Scientist: The target is an integron gene cassette protein from an uncultured bacterium.

Target sequence: MKKFLSLMLGIISLNNVAYADDTFANLVIKMNGAGNNNTYFLCVEEGVGCVSIEAANHGRIYPLNPGTVENIVLINTRTLREYPTPLPASCAKPVNANQTLTMKGSIVKEANDKVYIRDLKCSVG

Starting binder: MEYELEEVELDDDFEINITRVLEMFFDKKEKKHIIIFIDENGILYLFIVDRKEGKTYLYEIKEIN

Predicted structure:
Amino acid sequence: MKKFLSLMLGIISLNNVAYADDTFANLVIKMNGAGNNNTYFLCVEEGVGCVSIEAANHGRIYPLNPGTVENIVLINTRTLREYPTPLPASCAKPVNANQTLTMKGSIVKEANDKVYIRDLKCSVG
Amino acid sequence: MEYELEEVELDDDFEINITRVLEMFFDKKEKKHIIIFIDENGILYLFIVDRKEGKTYLYEIKEIN
Repeated sequence: MKKFLSLMLGIISLNNVAYADDTFANLVIKMNGAGNNNTYFLCVEEGVGCVSIEAANHGRIYPLNPGTVENIVLINTRTLREYPTPLPASCAKPVNANQTLTMKGSIVKEANDKVYIRDLKCSVG
Repeated sequence: MEYELEEVELDDDFEINITRVLEMFFDKKEKKHIIIFIDENGILYLFIVDRKEGKTYLYEIKEIN
């Protein structure tokens, strides 16, 4: 236990300082598809990390840095393959502190290991 | 305590069963998603998604005795 904490502390202390304040926006993710919601992580650069689709679909709200989301990527949790996902215009909106960005869509896996989010739409409220 | 990172190749037949995610965060300075997790055998991993290079890396985290 202590050995893992030393490694984690070293990594965390570089960039991951968690403060309880009002400078964050909120990220809500609701994704359909694939039949197994724990198959992918969704990683958001402007967020504080990657999120489990299963946890997000059960109502977990994640912190998001204020600004405009530029990149998202899906990661298969069994193969660790990445699937960059284009962002539609509705998701390229500025998000201010205390606002909520809601991302909705359907994760689709097609032939030749093609994975993407169909009908991806975002709203700010 | 000292730790060594041993690279694990992510080839086409690679598979893993993640049983616990210890940490997930984004290193804004390096533009890397960092994920630390444990597989079904209790082996500890560091997974890095490097957005600058568009590459992923997996390392086994080993204690040096």

Colleague: All structures and changes in binding here are computed predictions, unconfirmed by measurement.

Scientist: What does D11->G/F14->W/F47->M do to the starting binder, our first parent?

Colleague: It brings a large predicted loss, with no reliable binding pose. In the parent, loop residue F14 rests on target T79 and L80, strand residue F47 on I75 and L80, and D11 has no steady partner. Reshaping two side chains around L80 may spoil that hydrophobic fit.

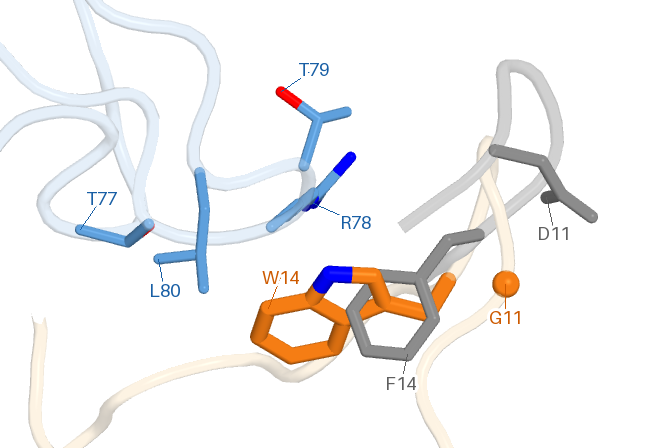
F14->W and D11->G near target T77, R78, T79 and L80, with old side chains gray, new ones orange and target residues blue. Throughout, dashed lines are the polar contacts of just the one model drawn; only those that persist from model to model count as bonds in the text.

Scientist: And I16->L/F26->K/K31->Y?

Colleague: That is predicted to be strongly deleterious, and the pose becomes uncertain. The parent's I16 packs against target R78 and L80, while F26 leans on target E45 and K31 forms a salt bridge with it. Tyrosine cannot supply that charge, though any of the replacements could be responsible.

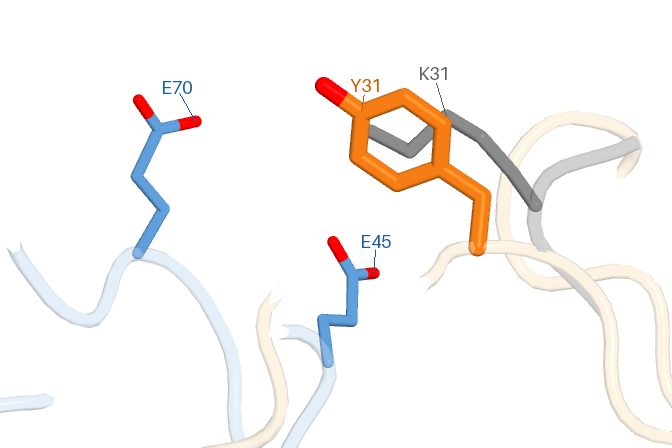
K31->Y, overlaid on the parent's pose, near target E45 and E70.

Scientist: How about I16->W/L22->V/D27->P?

Colleague: The predicted effect is strongly negative, without a dependable pose. Of these, only binder I16 has steady contacts, including a backbone hydrogen bond to target R78. Tryptophan may crowd that spot, or proline may distort the binder strand at 27.

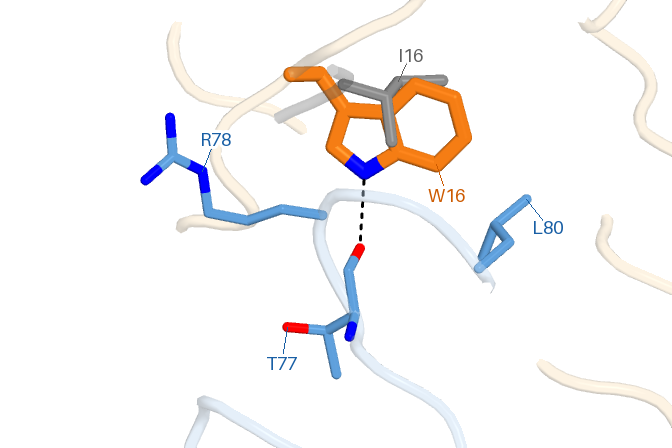
I16->W near target T77, R78 and L80.

Scientist: What comes of K31->R/Y45->H/V49->L?

Colleague: A predicted gain, so this becomes the parent. Binder R31 keeps the salt bridge to target E45, and the longer L49 reaches target V73, where valine touched I75. Binder H45 makes no steady contact. Keeping the charge while extending a hydrophobic strand residue plausibly helps, but the contributions cannot be separated.

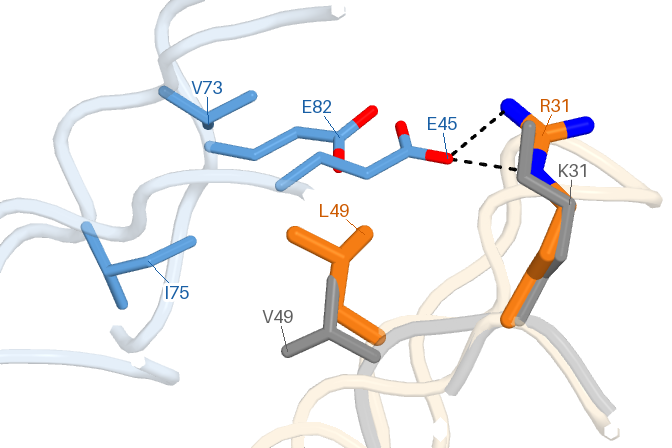
V49->L and K31->R near target E45, V73, I75 and E82.

Scientist: What about I18->V/R51->E/E63->V on that parent?

Colleague: The modelled interaction gets much weaker, and no pose is trustworthy. The parent's loop residue R51 forms a salt bridge with target E45 and a hydrogen bond with N71, so glutamate there probably brings repulsion. Valine also shortens I18, which covers target F41 and T77. Binder E63 has no steady contact.

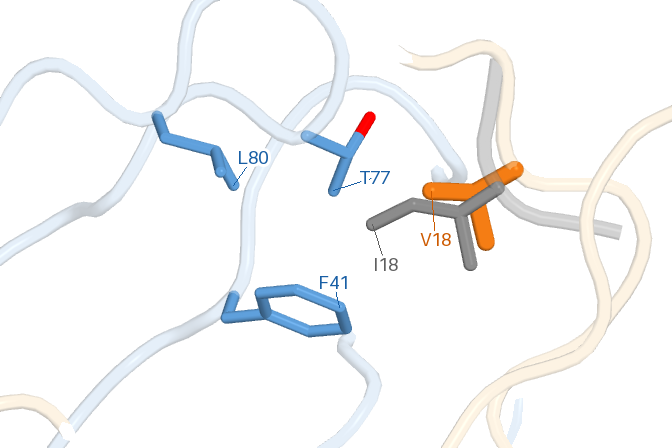
I18->V, overlaid on the parent's pose, near target F41, T77 and L80.

Scientist: And I16->V/L49->A/R51->Q?

Colleague: It is predicted to be neutral, and the parent stays. Binder V16 keeps the backbone bond to target R78, while A49 gives up V73 and only grazes I75 and E82. Binder Q51 loses the salt bridge but hydrogen-bonds to target N71 and E82, which may compensate.

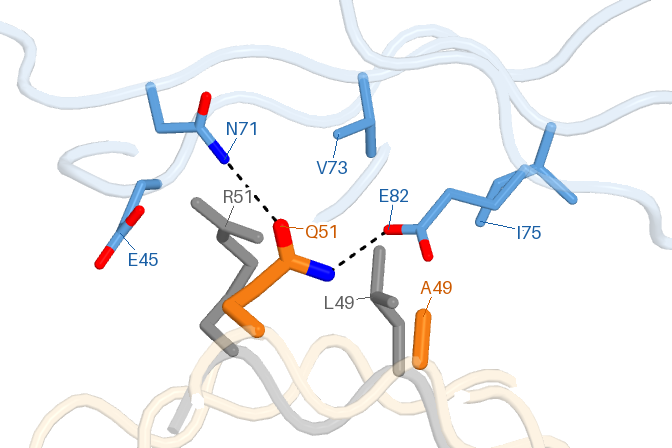
R51->Q and L49->A near target E45, N71, V73, I75 and E82.

Scientist: What does H33->Y/L46->Y/T56->R do?

Colleague: The predicted effect is positive, and all three carry forward. On its strand, binder Y33 keeps histidine's packing on target C43, V44, E45 and C50, adding G49 and a hydrogen bond to the E45 backbone. Binder T56 merely brushed target E82, whereas R56 forms a salt bridge with it, lies along L80 and R81, and hydrogen-bonds to the T79 and L80 backbone. Both plausibly help, while Y46 has no steady partner. The pose also shifts, bringing binder L49 against target I75 and E82.

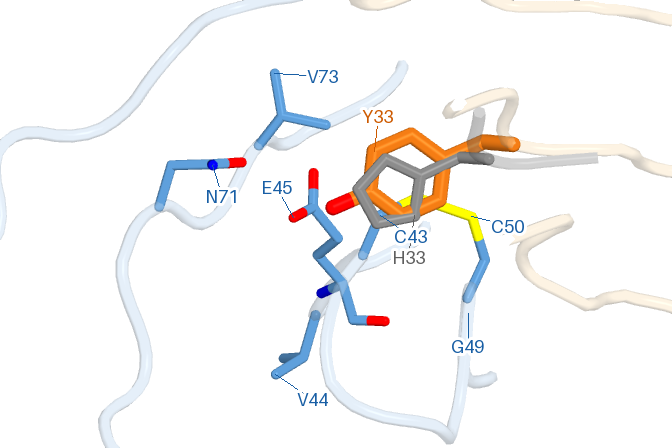
H33->Y near target C43, V44, E45, G49, C50, N71 and V73.

Scientist: How does F14->W/E15->D/F26->W fare?

Colleague: There is a large predicted loss, and the binder cannot be placed reliably. The parent's F14 sits on target T79 and L80, F26 on E45, and E15 forms a salt bridge with R78. Larger rings may not fit, and the shorter aspartate may not reach.

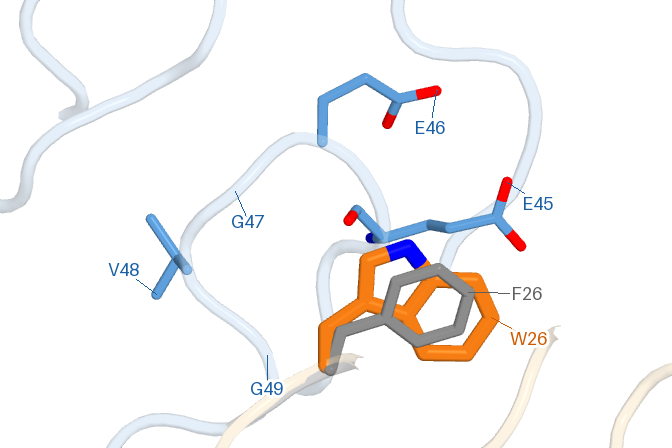
F26->W, overlaid on the parent's pose, near target E45 through G49.

Scientist: And K29->E/Y33->F/K62->H?

Colleague: This is predicted to be beneficial and becomes the parent. Binder F33 packs on the same target residues as tyrosine but lacks the hydrogen bond to E45, suggesting that the ring matters more than the hydroxyl. Positions 29 and 62 have no steady contacts before or after, so contacts alone do not explain the gain.

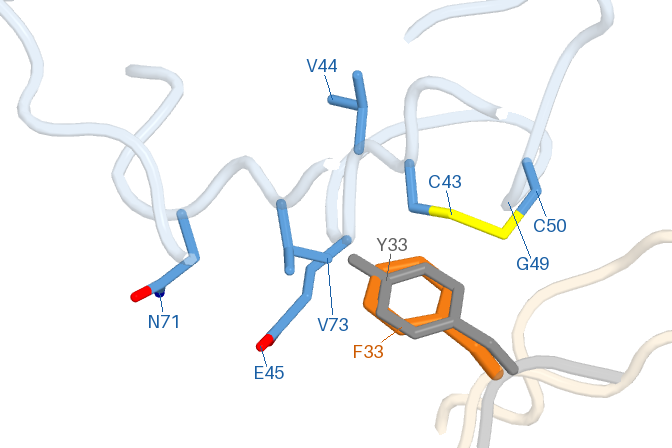
Y33->F near target C43, V44, E45, G49, C50, N71 and V73.

Scientist: What happens with R20->E/E23->K/L49->V?

Colleague: The modelled interaction gets weaker, so the parent stays. Binder V49 only skims target I75 and E82, where leucine packed. On its strand, binder 23 moves from target I11 to L14, and 20 remains without steady contact. Lost packing may contribute, but alanine at 49 was tolerated in another combination, so size alone cannot explain it.

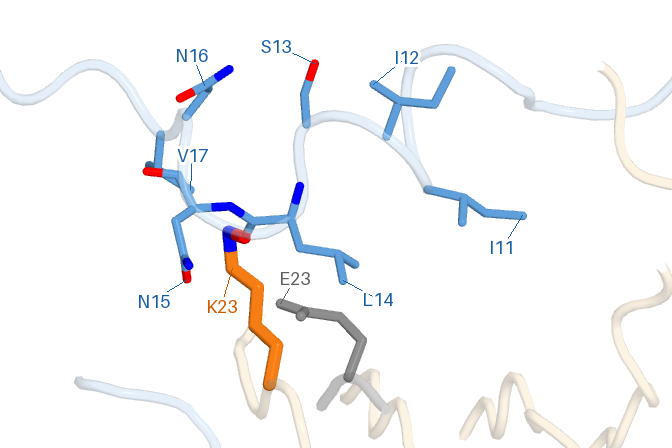
E23->K near target I11 through V17.

Scientist: And Y3->F/I35->V/R51->H?

Colleague: The predicted effect is strongly negative. Binder H51 leaves target E45 for N71, V73, P84 and a hydrogen bond to E82. Meanwhile, salt bridges from binder R56 to target E82 and binder D12 to target R81 disappear, a likely cost despite a new one from binder R31 to E70. Binder V35 retains target F41 and C50, and position 3 trades target F4 for L9.

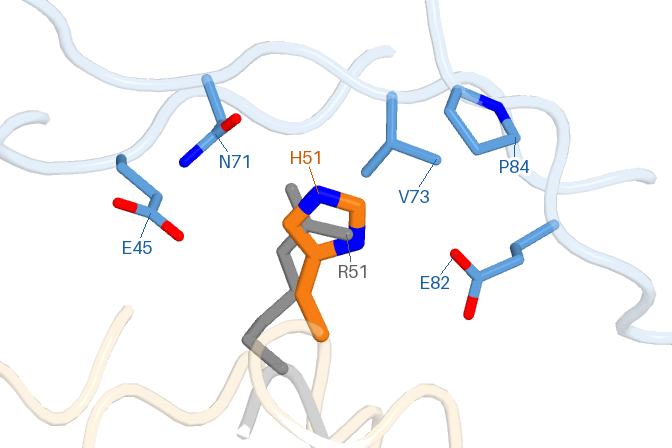
R51->H near target E45, N71, V73, E82 and P84.

Scientist: What about I18->L/E23->L/F47->I?

Colleague: It gives a large predicted loss and no credible pose. The parent's I18 touches target F41, E23 touches I11, and F47 touches L80. All the new side chains are hydrophobic, so shape may matter as much as oiliness.

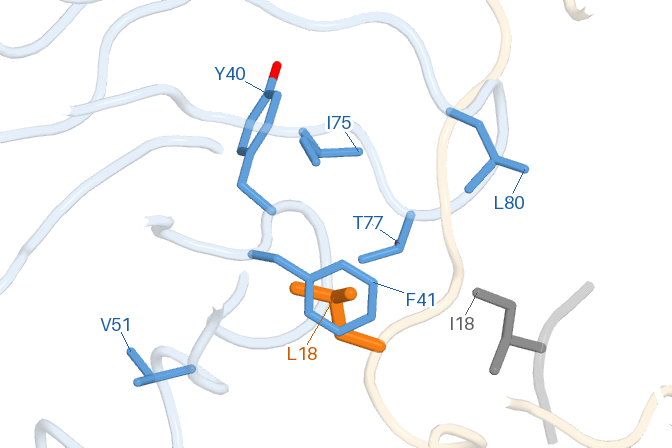
I18->L, overlaid on the parent's pose, near target Y40, F41, V51, I75, T77 and L80.

Scientist: How about E23->V/M24->K/R56->E?

Colleague: That is predicted to be highly deleterious, leaving the pose unresolved. Lysine puts a charge where binder M24 packs from its strand on target F41, C50 and V51. Glutamate at 56 would face the like charge of target E82. Either could be costly, as could changing E23 beside target I11.

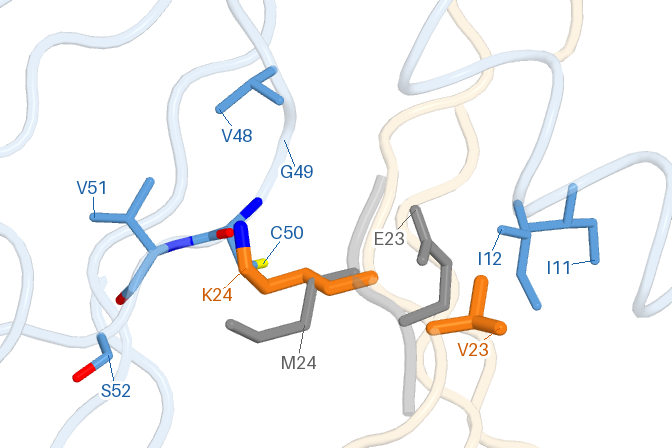
M24->K and E23->V, overlaid on the parent's pose, near target I11, I12 and V48 through S52.

Scientist: And F14->L/E23->L/R56->H?

Colleague: The modelled interaction gets far weaker, with no convincing pose. Histidine is shorter than arginine and mostly uncharged, so it probably cannot span target T79 through E82 as binder R56 does. The binder also loses the F14 ring on target L80 and the charge beside I11, so the cause stays open.

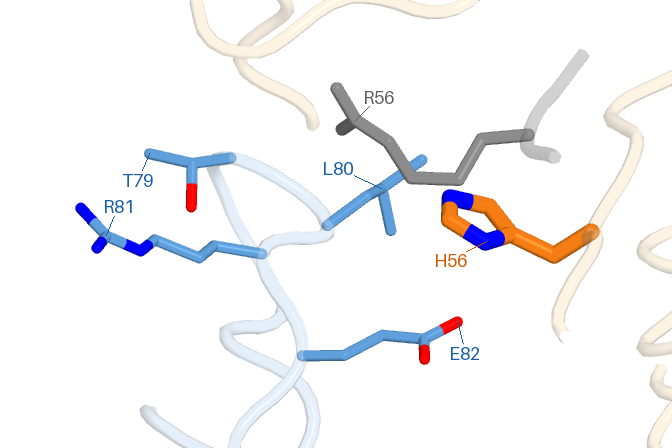
R56->H near target T79, L80, R81 and E82.

Scientist: What does E15->L/I16->V/F26->I change?

Colleague: The predicted effect is about nil, and the parent remains. Binder L15 packs on target R78, which glutamate hardly touches in this parent, and V16 preserves the backbone bond. Binder I26 keeps target E45 and adds V48 and G49. Extra contacts need not mean stronger predicted binding.

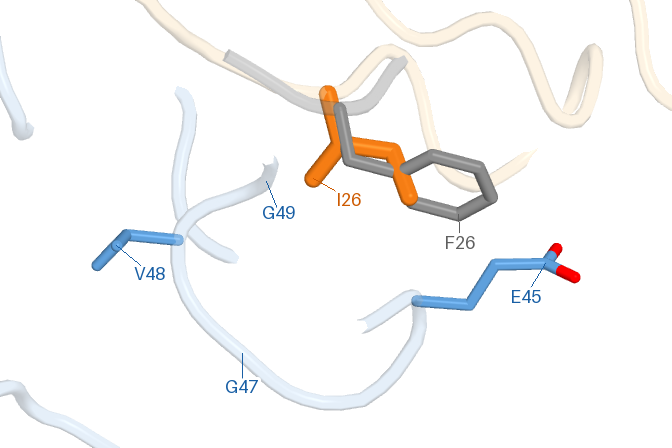
F26->I near target E45, G47, V48 and G49.

Scientist: And M1->V/R31->Y/R51->H?

Colleague: The result is a large predicted loss. Both of the parent's arginines here form salt bridges with target E45. Binder Y31 has no steady contact, and H51 only packs on E45 and N71. Leaving that acid without either partner is the likely cause, since binder position 1 has no steady contact either way.

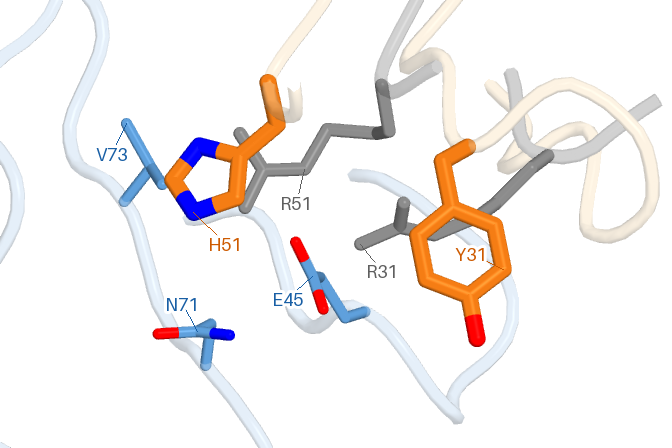
R51->H and R31->Y near target E45, N71 and V73.

Scientist: What about I16->V/R31->K/E53->K?

Colleague: It is predicted to be deleterious. Yet binder K31 forms salt bridges with target E45 and E46, V16 keeps its backbone bond to R78, and 53 stays without steady contact. Binder F14 loses target T79, but other contacts appear, so the loss has no clear explanation.

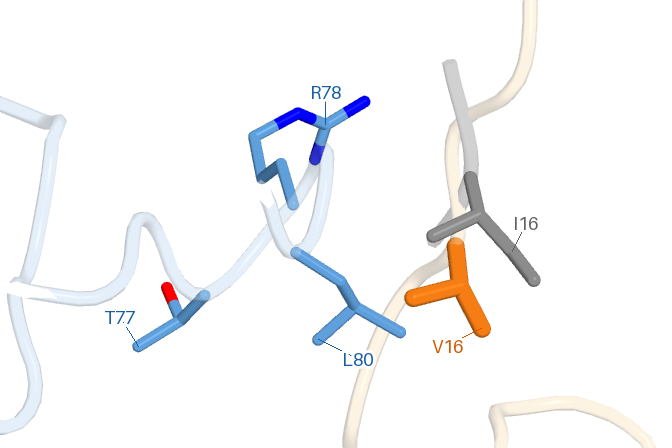
I16->V near target T77, R78 and L80.

Scientist: And L10->V/F33->Y/I36->V?

Colleague: The predicted effect is negative. Binder Y33 regains the hydrogen bond to the target E45 backbone. Binder 10 shifts its faint contact from target L80 to T79, and 36 loses faint contacts with M8 and I11. This fits a preference for phenylalanine at 33, without isolating it.

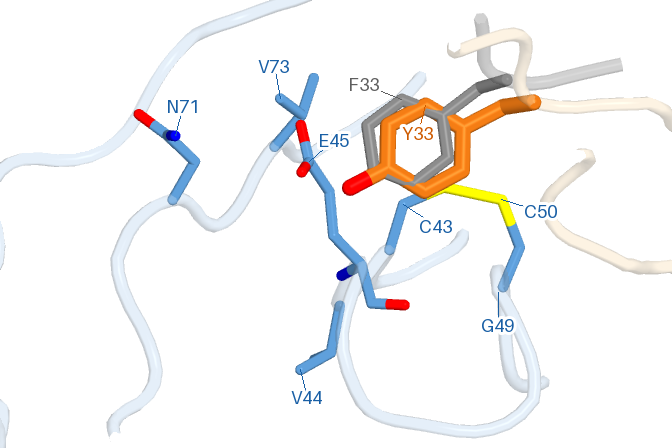
F33->Y near target C43, V44, E45, G49, C50, N71 and V73.

Scientist: Which design comes out best overall?

Colleague: The parent from round nine, with a confidently modelled interface and a large predicted gain over the start. It carries K29->E/K31->R/H33->F/Y45->H/L46->Y/V49->L/T56->R/K62->H.

Final binder: MEYELEEVELDDDFEINITRVLEMFFDKEERKFIIIFIDENGILHYFILDRKEGKRYLYEIHEIN

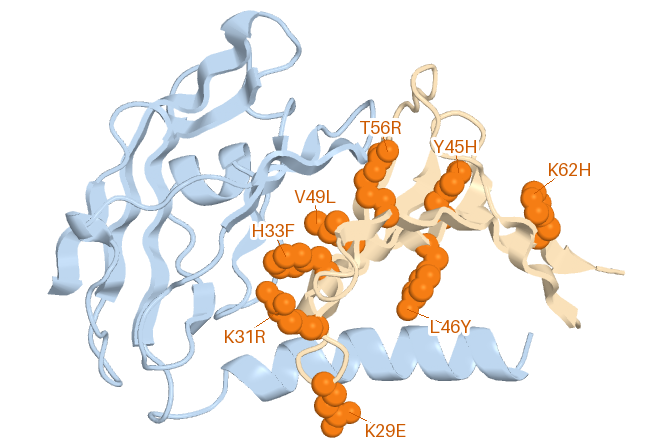
The final complex, with the target pale blue, the binder pale orange and side chains differing from the start as orange spheres.

Scientist: So what does this target want from a binder?

Colleague: The predictions favor hydrophobic packing supported by positive charges, though every round combines replacements. Binder F14, I16, F37, F47 and L58 surround target L80, and the backbone at 16 bonds to R78. Binder I18, V21, M24 and I35 cover target F41. Position 33 favors an aromatic ring, probably phenylalanine, against target C43 through E45, G49 and C50, and leucine at 49 suits I75. Arginines at 31 and 51 pair with target E45, and arginine at 56 with E82, although glutamine at 51 is tolerated in one combination.

The predictions argue against glutamate or histidine at 51 or 56, tyrosine at 31, lysine at 24, tryptophan at 14, 16 or 26, and reshaping 18 or 47. Each appears only in combinations with large predicted losses.